Designing a minibinder against a phage gp6-like head-tail connector protein

The target is a phage gp6-like head-tail connector protein from Eubacteriales.

Target sequence: MENILSEVKLSLGLSSSDKDELLLSLIGRWAQRVLNHINEKQLPAELEYIVTELTIARYNQLGSEGLNSENSDGVNISYNTNLLSLYTKDLDKWIKDNKTQSNSRVRMRLI

Starting binder: HHHHEEEGGESREERRARIIRKIRFYRRLYRRLIRKMEDDGEPSPDDLQLLGIFLNEIATAAQELANL

Predicted complex (target, then binder):
Amino acid sequence: MENILSEVKLSLGLSSSDKDELLLSLIGRWAQRVLNHINEKQLPAELEYIVTELTIARYNQLGSEGLNSENSDGVNISYNTNLLSLYTKDLDKWIKDNKTQSNSRVRMRLI
Amino acid sequence: HHHHEEEGGESREERRARIIRKIRFYRRLYRRLIRKMEDDGEPSPDDLQLLGIFLNEIATAAQELANL
Repeated sequence: MENILSEVKLSLGLSSSDKDELLLSLIGRWAQRVLNHINEKQLPAELEYIVTELTIARYNQLGSEGLNSENSDGVNISYNTNLLSLYTKDLDKWIKDNKTQSNSRVRMRLI
Repeated sequence: HHHHEEEGGESREERRARIIRKIRFYRRLYRRLIRKMEDDGEPSPDDLQLLGIFLNEIATAAQELANL
């Protein structure tokens, strides 16, 4: 989370903590969507770039619509869903490389 | 020395670098979108809306860069 926050702020040119609460909220929501897709409880380090990039894109969009007005995930469901879809293949590849192959081979469990 | 967070202190060189990073960021999103639309076979209305957003961000950033 702190590495993601630092990378987001660097990309956006932010040096103060004024937006940290908002950015951490966006990071948490995107991380949860990624975790739901891959069915895990902790964000793998190799997928942090996805959360970083989605947060940057969402923050820029909020700037266009006015921060903290009526803009919530419910109001912008279509935009959030479409952004995430840009990374579906990355997420599916991670699942294939880290879960599907392991699950197939581990059906004969080593206990 | 007490105001490390003053945003008005961004140099012209720092602003140029930030704008170029923004262009490169949206170029990356644009390339992902194009690849997705090619894989899907036909673009959805939502994907076309994203395409317009990404291209507008690039165009706006390019204008800002030209105006430095």

All structures and outcomes here are computed predictions, and none has been tested experimentally.

1. Mutating the binder's phenylalanine 25 to tryptophan and leucine 50 to tyrosine leaves it a much weaker predicted binder than the starting design, our first reference. Phe25 rests against the target's Glu53, Ile56 and Ala57, and Leu50 against its Tyr79 and Asn82. The variant cannot be placed reliably on the target. Both replacements are bulkier, so crowding at either site is plausible.

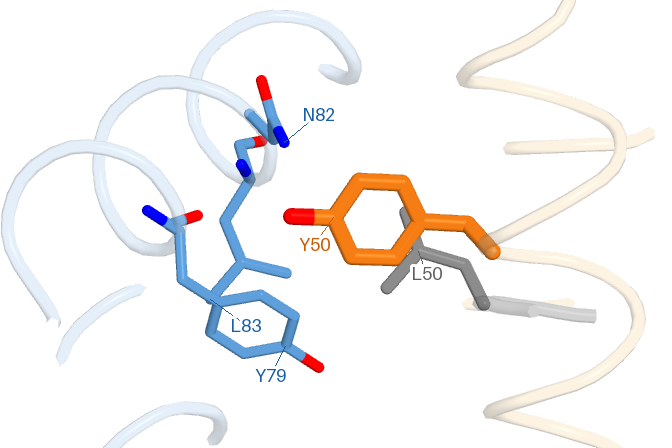
Leucine 50 to tyrosine near target Tyr79, Asn82 and Leu83, with the old side chain gray, the new one orange and target residues blue. Here and below, any dashes link polar atoms that lie close in one sampled model; the text goes by what most predictions agree on, which may be fewer bonds.

2. What glutamate 7 to leucine and lysine 22 to glutamate do to predicted binding is weaken it. Binder position 7 is in a loop with no lasting target contact, and position 22 only grazes the target's Asn60 with either side chain. The contacts don't explain the loss.

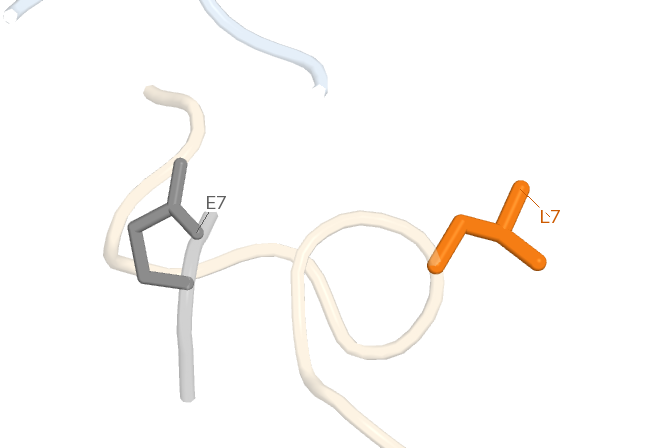
Glutamate 7 to leucine, with the old binder overlaid on the new pose and no target residue close enough to draw.

3. The variant with lysine 22 to glutamine and leucine 29 to phenylalanine is thought to be far less able to bind. In the reference, binder Leu29 lightly touches the target's Ala57, Leu86 and Tyr87. No dependable pose emerges after the mutations. A rigid ring may fit that spot poorly, though Gln22 could also contribute.

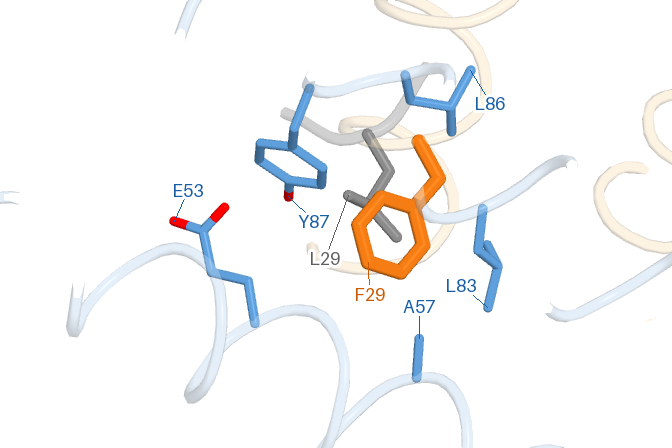
Leucine 29 to phenylalanine among target Glu53, Ala57, Leu83, Leu86 and Tyr87.

4. Leucine 29 to lysine with aspartate 46 to glutamate gives a much weaker predicted binder, with no trustworthy pose. Lysine would bring a charge into the largely nonpolar surroundings of binder Leu29, which is usually costly. I suspect that more than lengthening binder Asp46, which lies against the target's Asn82, but the two aren't separated.

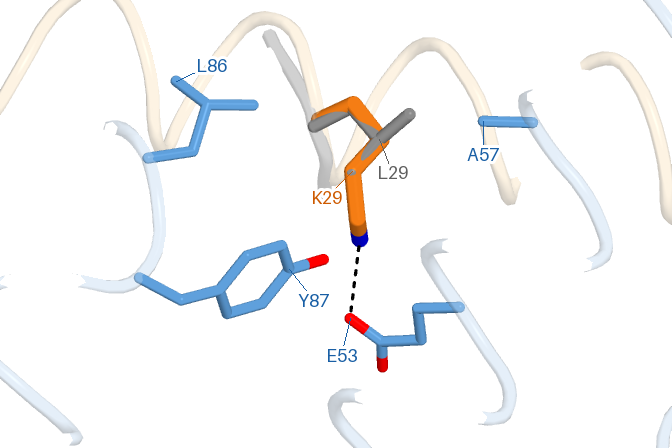
Leucine 29 to lysine near target Glu53, Ala57, Leu86 and Tyr87.

5. The modelled effect of aspartate 39 to glutamate and leucine 48 to isoleucine is to leave binding about as it is. Binder Glu39 keeps the contact and salt bridge that Asp39 makes with the target's Lys89, so either acid seems to serve. Binder position 48 makes no consistent contact before or after. Neither mutation is kept.

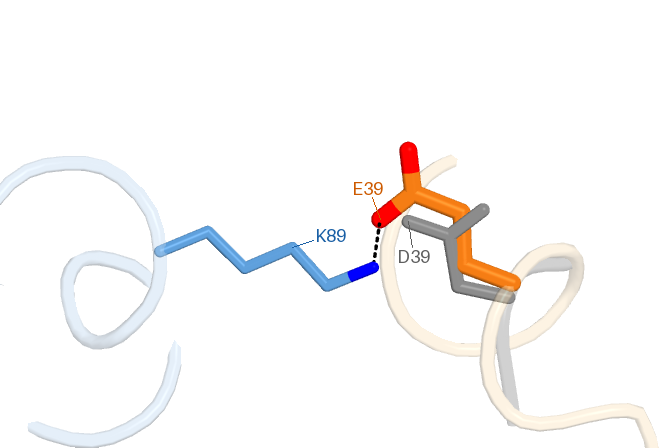
Aspartate 39 to glutamate beside target Lys89.

6. With arginine 21 to alanine, arginine 32 to glutamate and phenylalanine 54 to leucine, the binder is expected to be far less able to bind. Its Arg32 normally lies against the target's Leu86 and Tyr87, hydrogen bonds to the Leu86 backbone and forms a salt bridge with Asp90. Glutamate would face that aspartate with a like charge. The variant also shrinks binder Phe54, which covers target Leu83 and Leu86, and Arg21, which skims target Leu10, Ser11 and Gly13. Its pose is uncertain, and the blame may be shared.

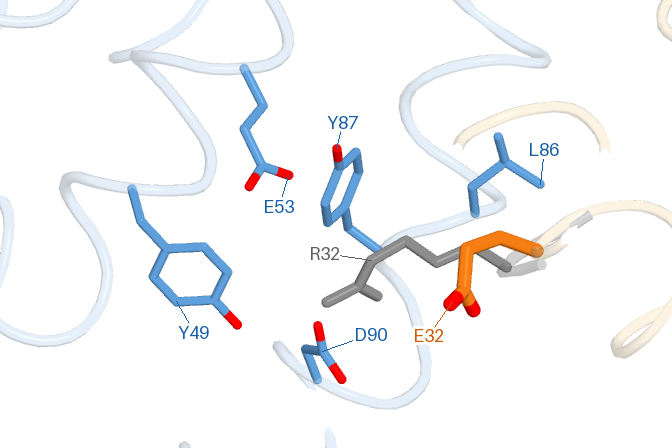
Arginine 32 to glutamate near target Tyr49, Glu53, Leu86, Tyr87 and Asp90.

7. Glutamate 7 to leucine, arginine 18 to glutamine and phenylalanine 54 to glutamate leave a much weaker predicted binder. Binder position 7 stays clear of the target, and position 18 only brushes the area around target Leu12. Binder Glu54 loses the target's Leu83 and scarcely reaches Leu86. Trading a ring for a charge on that hydrophobic patch is the likeliest cause. New contacts from binder Leu50 to target Leu86, and from the binder's Asp46 backbone to target Asn82, don't compensate.

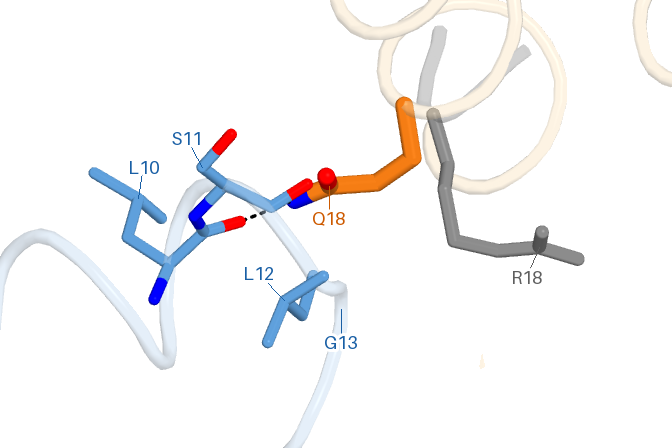
Arginine 18 to glutamine near target Leu10, Ser11, Leu12 and Gly13.

8. What glutamate 7 to glutamine, tyrosine 26 to phenylalanine and isoleucine 53 to phenylalanine do to predicted binding is strengthen it. Binder Phe26 keeps the tyrosine's contact with target Asn60 and adds Ala57. Where binder Ile53 meets only target Tyr79, Phe53 also reaches Asn60 and Gln61. Binder Gln7 makes no steady contact, while Asp47 and the backbone of Asp46 gain hydrogen bonds to target Asn82. Wider coverage by the rings probably helps, although no mutation is tested alone. This variant becomes the reference.

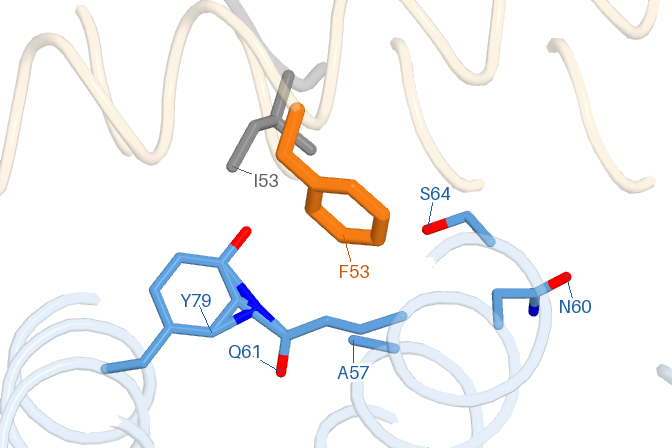
Isoleucine 53 to phenylalanine near target Ala57, Asn60, Gln61, Ser64 and Tyr79.

9. The variant carrying phenylalanine 25 to methionine, phenylalanine 53 to tryptophan and phenylalanine 54 to leucine is thought to bind far less well. Binder Met25 retains only target Ile56, and binder Leu54 lets go of target Leu83 and Leu86. Binder Trp53 gives up target Tyr79 but gains Ala57 and a hydrogen bond to Ser64. The packing lost at 25 and 54 may outweigh those gains and the closer contacts of binder Arg18 and Leu29.

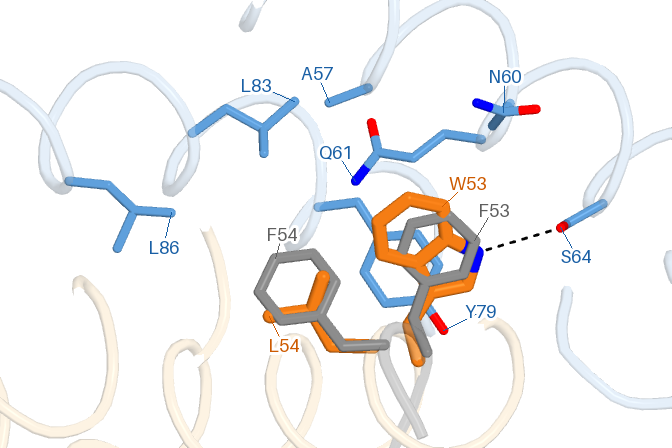
Phenylalanine 53 to tryptophan and phenylalanine 54 to leucine, with target Ala57, Asn60, Gln61, Ser64, Tyr79, Leu83 and Leu86.

10. Arginine 28 to tryptophan plus aspartate 39 to glutamine makes for a much weaker predicted binder. Binder Trp28 hardly meets the target's Glu53, and Gln39 still lies against the target's Lys89, but neither can form the original salt bridge. That suggests at least one of these charge pairs matters. A new hydrogen bond from binder Glu57 to target Ser64 doesn't make up for them.

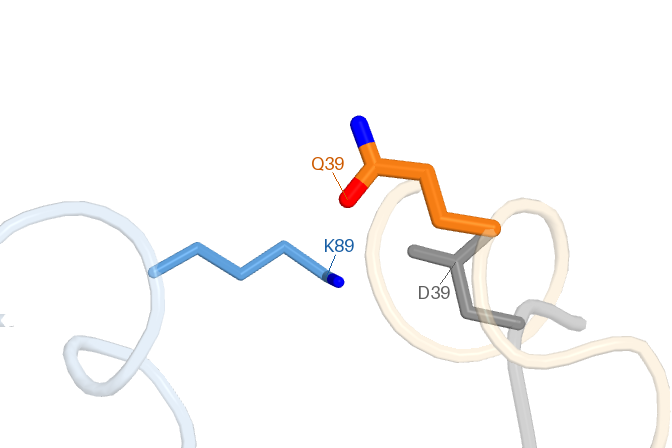
Aspartate 39 to glutamine beside target Lys89.

11. The computed effect of arginine 21 to glutamate, leucine 29 to alanine and leucine 50 to valine is to weaken binding sharply. In the current reference, binder Arg21 hydrogen bonds to the target's Leu10 backbone, and binder Leu50 sits against target Tyr79, Asn82 and Leu83. Glutamate cannot donate that bond, and the smaller residues at 29 and 50 could leave gaps. Without a reliable pose, these remain guesses.

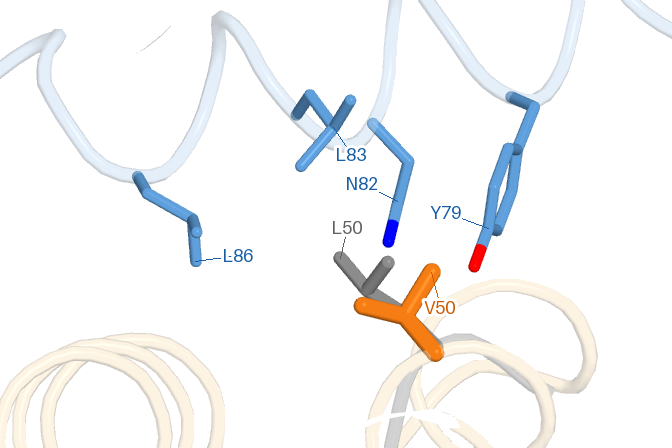
Leucine 50 to valine near target Tyr79, Asn82, Leu83 and Leu86, with the variant overlaid on the earlier design's pose.

12. Changing phenylalanine 25 to leucine and leucine 50 to phenylalanine is expected to leave the binder less able to bind. Its Leu25 holds the target's Glu53 and Ile56 but not Ala57. Binder Phe50 has the same partners as the leucine, yet the hydrogen bonds from binder Asp46 and Asp47 to target Asn82 disappear. The ring may be nudging that end of the second helix away.

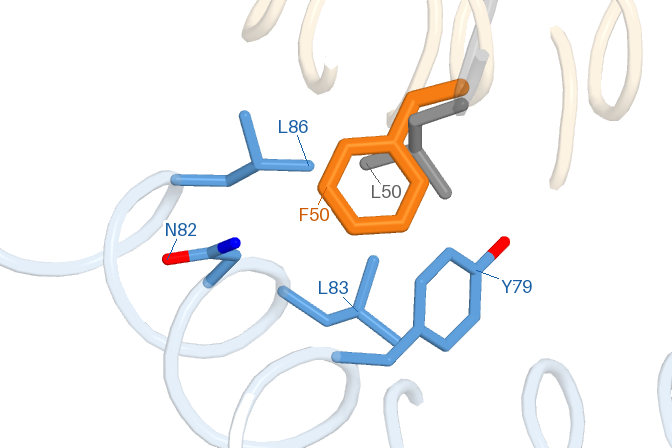
Leucine 50 to phenylalanine near target Tyr79, Asn82, Leu83 and Leu86.

13. Arginine 21 to isoleucine and lysine 36 to proline leave a weaker predicted binder. Binder Ile21 cannot hydrogen bond to the target's Leu10 backbone and just grazes Ser11. Binder Pro36 loses the lysine's contact with target Ser85, and the salt bridge from binder Asp39 to target Lys89 goes too. Proline disrupts helices, which could explain a loss one turn further along.

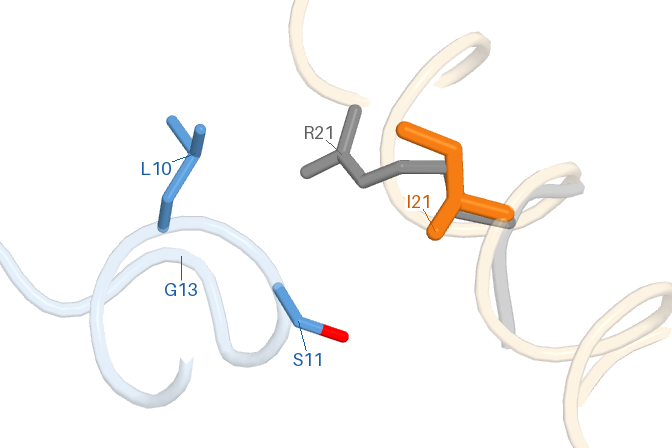
Arginine 21 to isoleucine near target Leu10, Ser11 and Gly13.

14. What lysine 36 to threonine and leucine 50 to threonine do to modelled binding is reduce it. Binder Thr36 makes only glancing contact with target Ser85 and Leu86. Binder Thr50 hydrogen bonds to target Asn82 but gives up the leucine's packing, and binder Asp46 and Asp47 lose their bonds to that asparagine. The new polar contact looks like a poor trade.

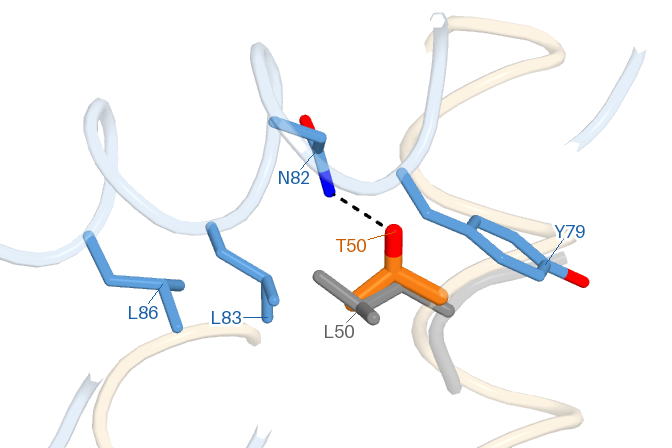
Leucine 50 to threonine near target Tyr79, Asn82, Leu83 and Leu86.

15. The variant with serine 11 to threonine, phenylalanine 25 to leucine and phenylalanine 26 to tyrosine is thought to be far less able to bind. Binder position 11 is in a loop without steady target contact. Binder Leu25 again misses target Ala57, while Tyr26 exchanges packing against target Ala57 and Asn60 for a hydrogen bond to Asn60. Binder Arg21 also loses its bond to the target backbone. The drop exceeds that of variant 12, which shares Leu25, hinting that position 26 prefers phenylalanine.

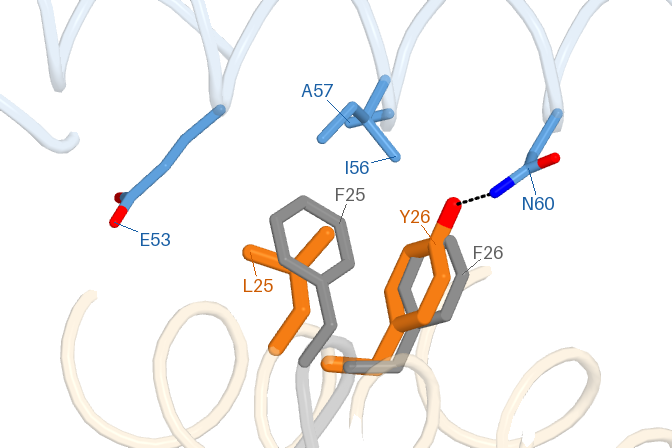
Phenylalanine 25 to leucine and phenylalanine 26 to tyrosine, with target Glu53, Ile56, Ala57 and Asn60.

16. Phenylalanine 25 to leucine, aspartate 46 to glutamate and asparagine 56 to glutamine give a weaker predicted binder. Binder Leu25 behaves as before, and binder position 56 has no lasting contact either way. Binder Asp46 hydrogen bonds to target Ser78 and, through its backbone, to Asn82, whereas Glu46 only brushes them. The shorter acid may fit better here, though Leu25 clouds the comparison.

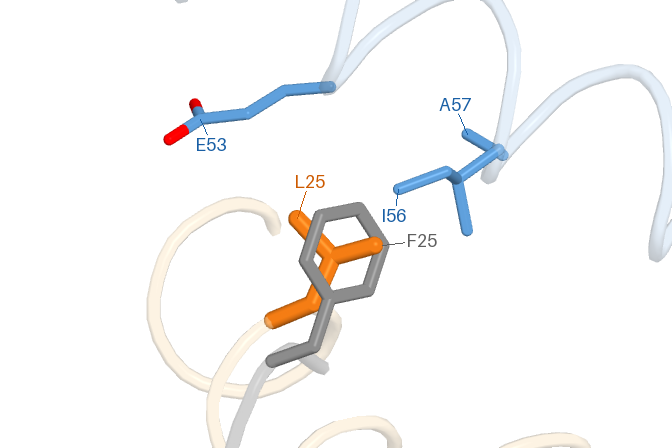
Phenylalanine 25 to leucine near target Glu53, Ile56 and Ala57.

17. The predicted effect of lysine 22 to leucine and glutamate 57 to glutamine is to strengthen binding. Binder Glu57 only skims the target's Asn60 and Ser64, but Gln57, whose amide can both donate and accept, hydrogen bonds to Asn60. Binder Leu22 lightly touches target Ser11, Ile56 and Asn60. Binder Arg18 settles against target Ser11 and Gly13, and binder Leu29 against target Tyr87, though weaker variants show those shifts too. Binder Arg21 loses its backbone bond and Phe25 its contact with target Ala57, so neither interaction appears essential. Either mutation could be responsible, and both enter the new reference.

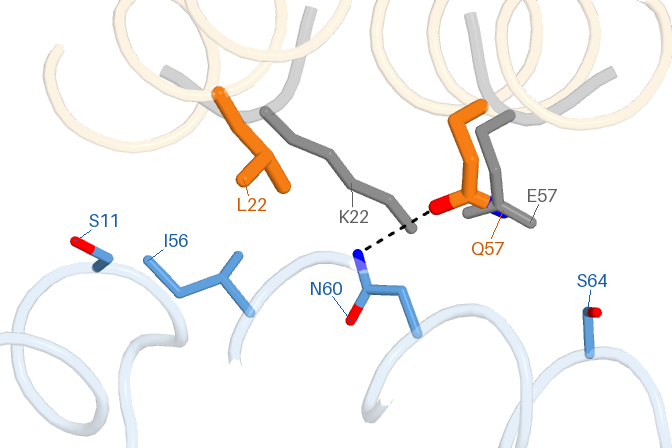
Glutamate 57 to glutamine and lysine 22 to leucine, with target Ser11, Ile56, Asn60 and Ser64.

18. With arginine 28 to leucine and phenylalanine 54 to tyrosine, the binder is expected to be far less able to bind. Its Leu28 cannot form the salt bridge to target Glu53, and its Tyr54 would bring a hydroxyl toward the nonpolar target Leu83 and Leu86. Either could account for the lack of a convincing pose, and the reference stands.

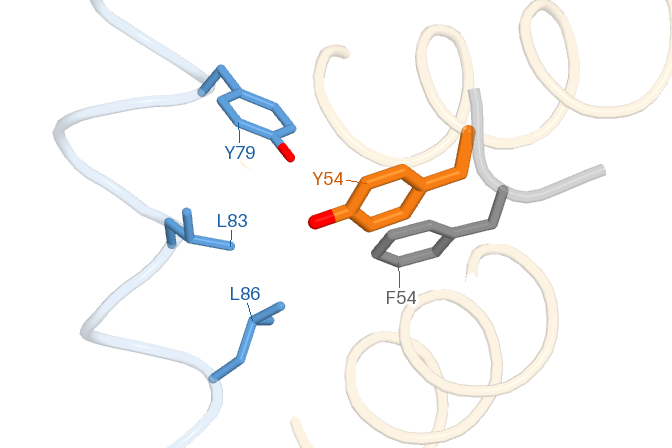
Phenylalanine 54 to tyrosine near target Tyr79, Leu83 and Leu86.

The best design overall is variant 17, with a confidently modelled interface and much better predicted binding than the start. It carries Gln7, Phe26 and Phe53 from variant 8, plus Leu22 and Gln57.

Final binder: HHHHEEQGGESREERRARIIRLIRFFRRLYRRLIRKMEDDGEPSPDDLQLLGFFLNQIATAAQELANL

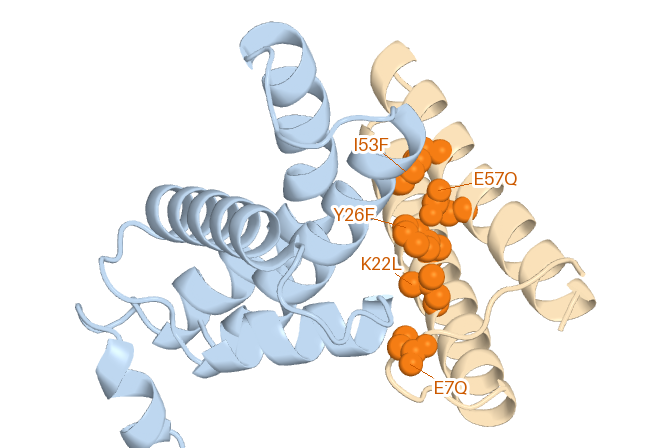
The final complex, with the target pale blue, the binder pale orange and side chains that differ from the start as orange spheres.

Since every variant combines mutations, preferences at single positions are inferences. The predictions favor a hydrophobic core, with binder Phe54, Leu50, Leu33 and Leu29 covering the target's Leu83, Leu86 and Tyr87. They also favor phenylalanines at binder positions 25, 26 and 53, along the target helix from Glu53 to Gln61.

Around that core, they favor complementary charges: binder Arg28 against target Glu53, binder Arg32 against target Asp90, and either acid at binder position 39 against target Lys89. Hydrogen bonds complete the interface, from binder Asp46 and Asp47 to the target's Ser78 and Asn82 region, binder Gln49 to target Tyr79, and binder Gln57 to target Asn60.

The predictions argue against burying charges at binder positions 29 or 54, resizing the leucines at 29 and 50, replacing Phe25 or Phe54, removing the salt bridges, or putting proline in the first helix.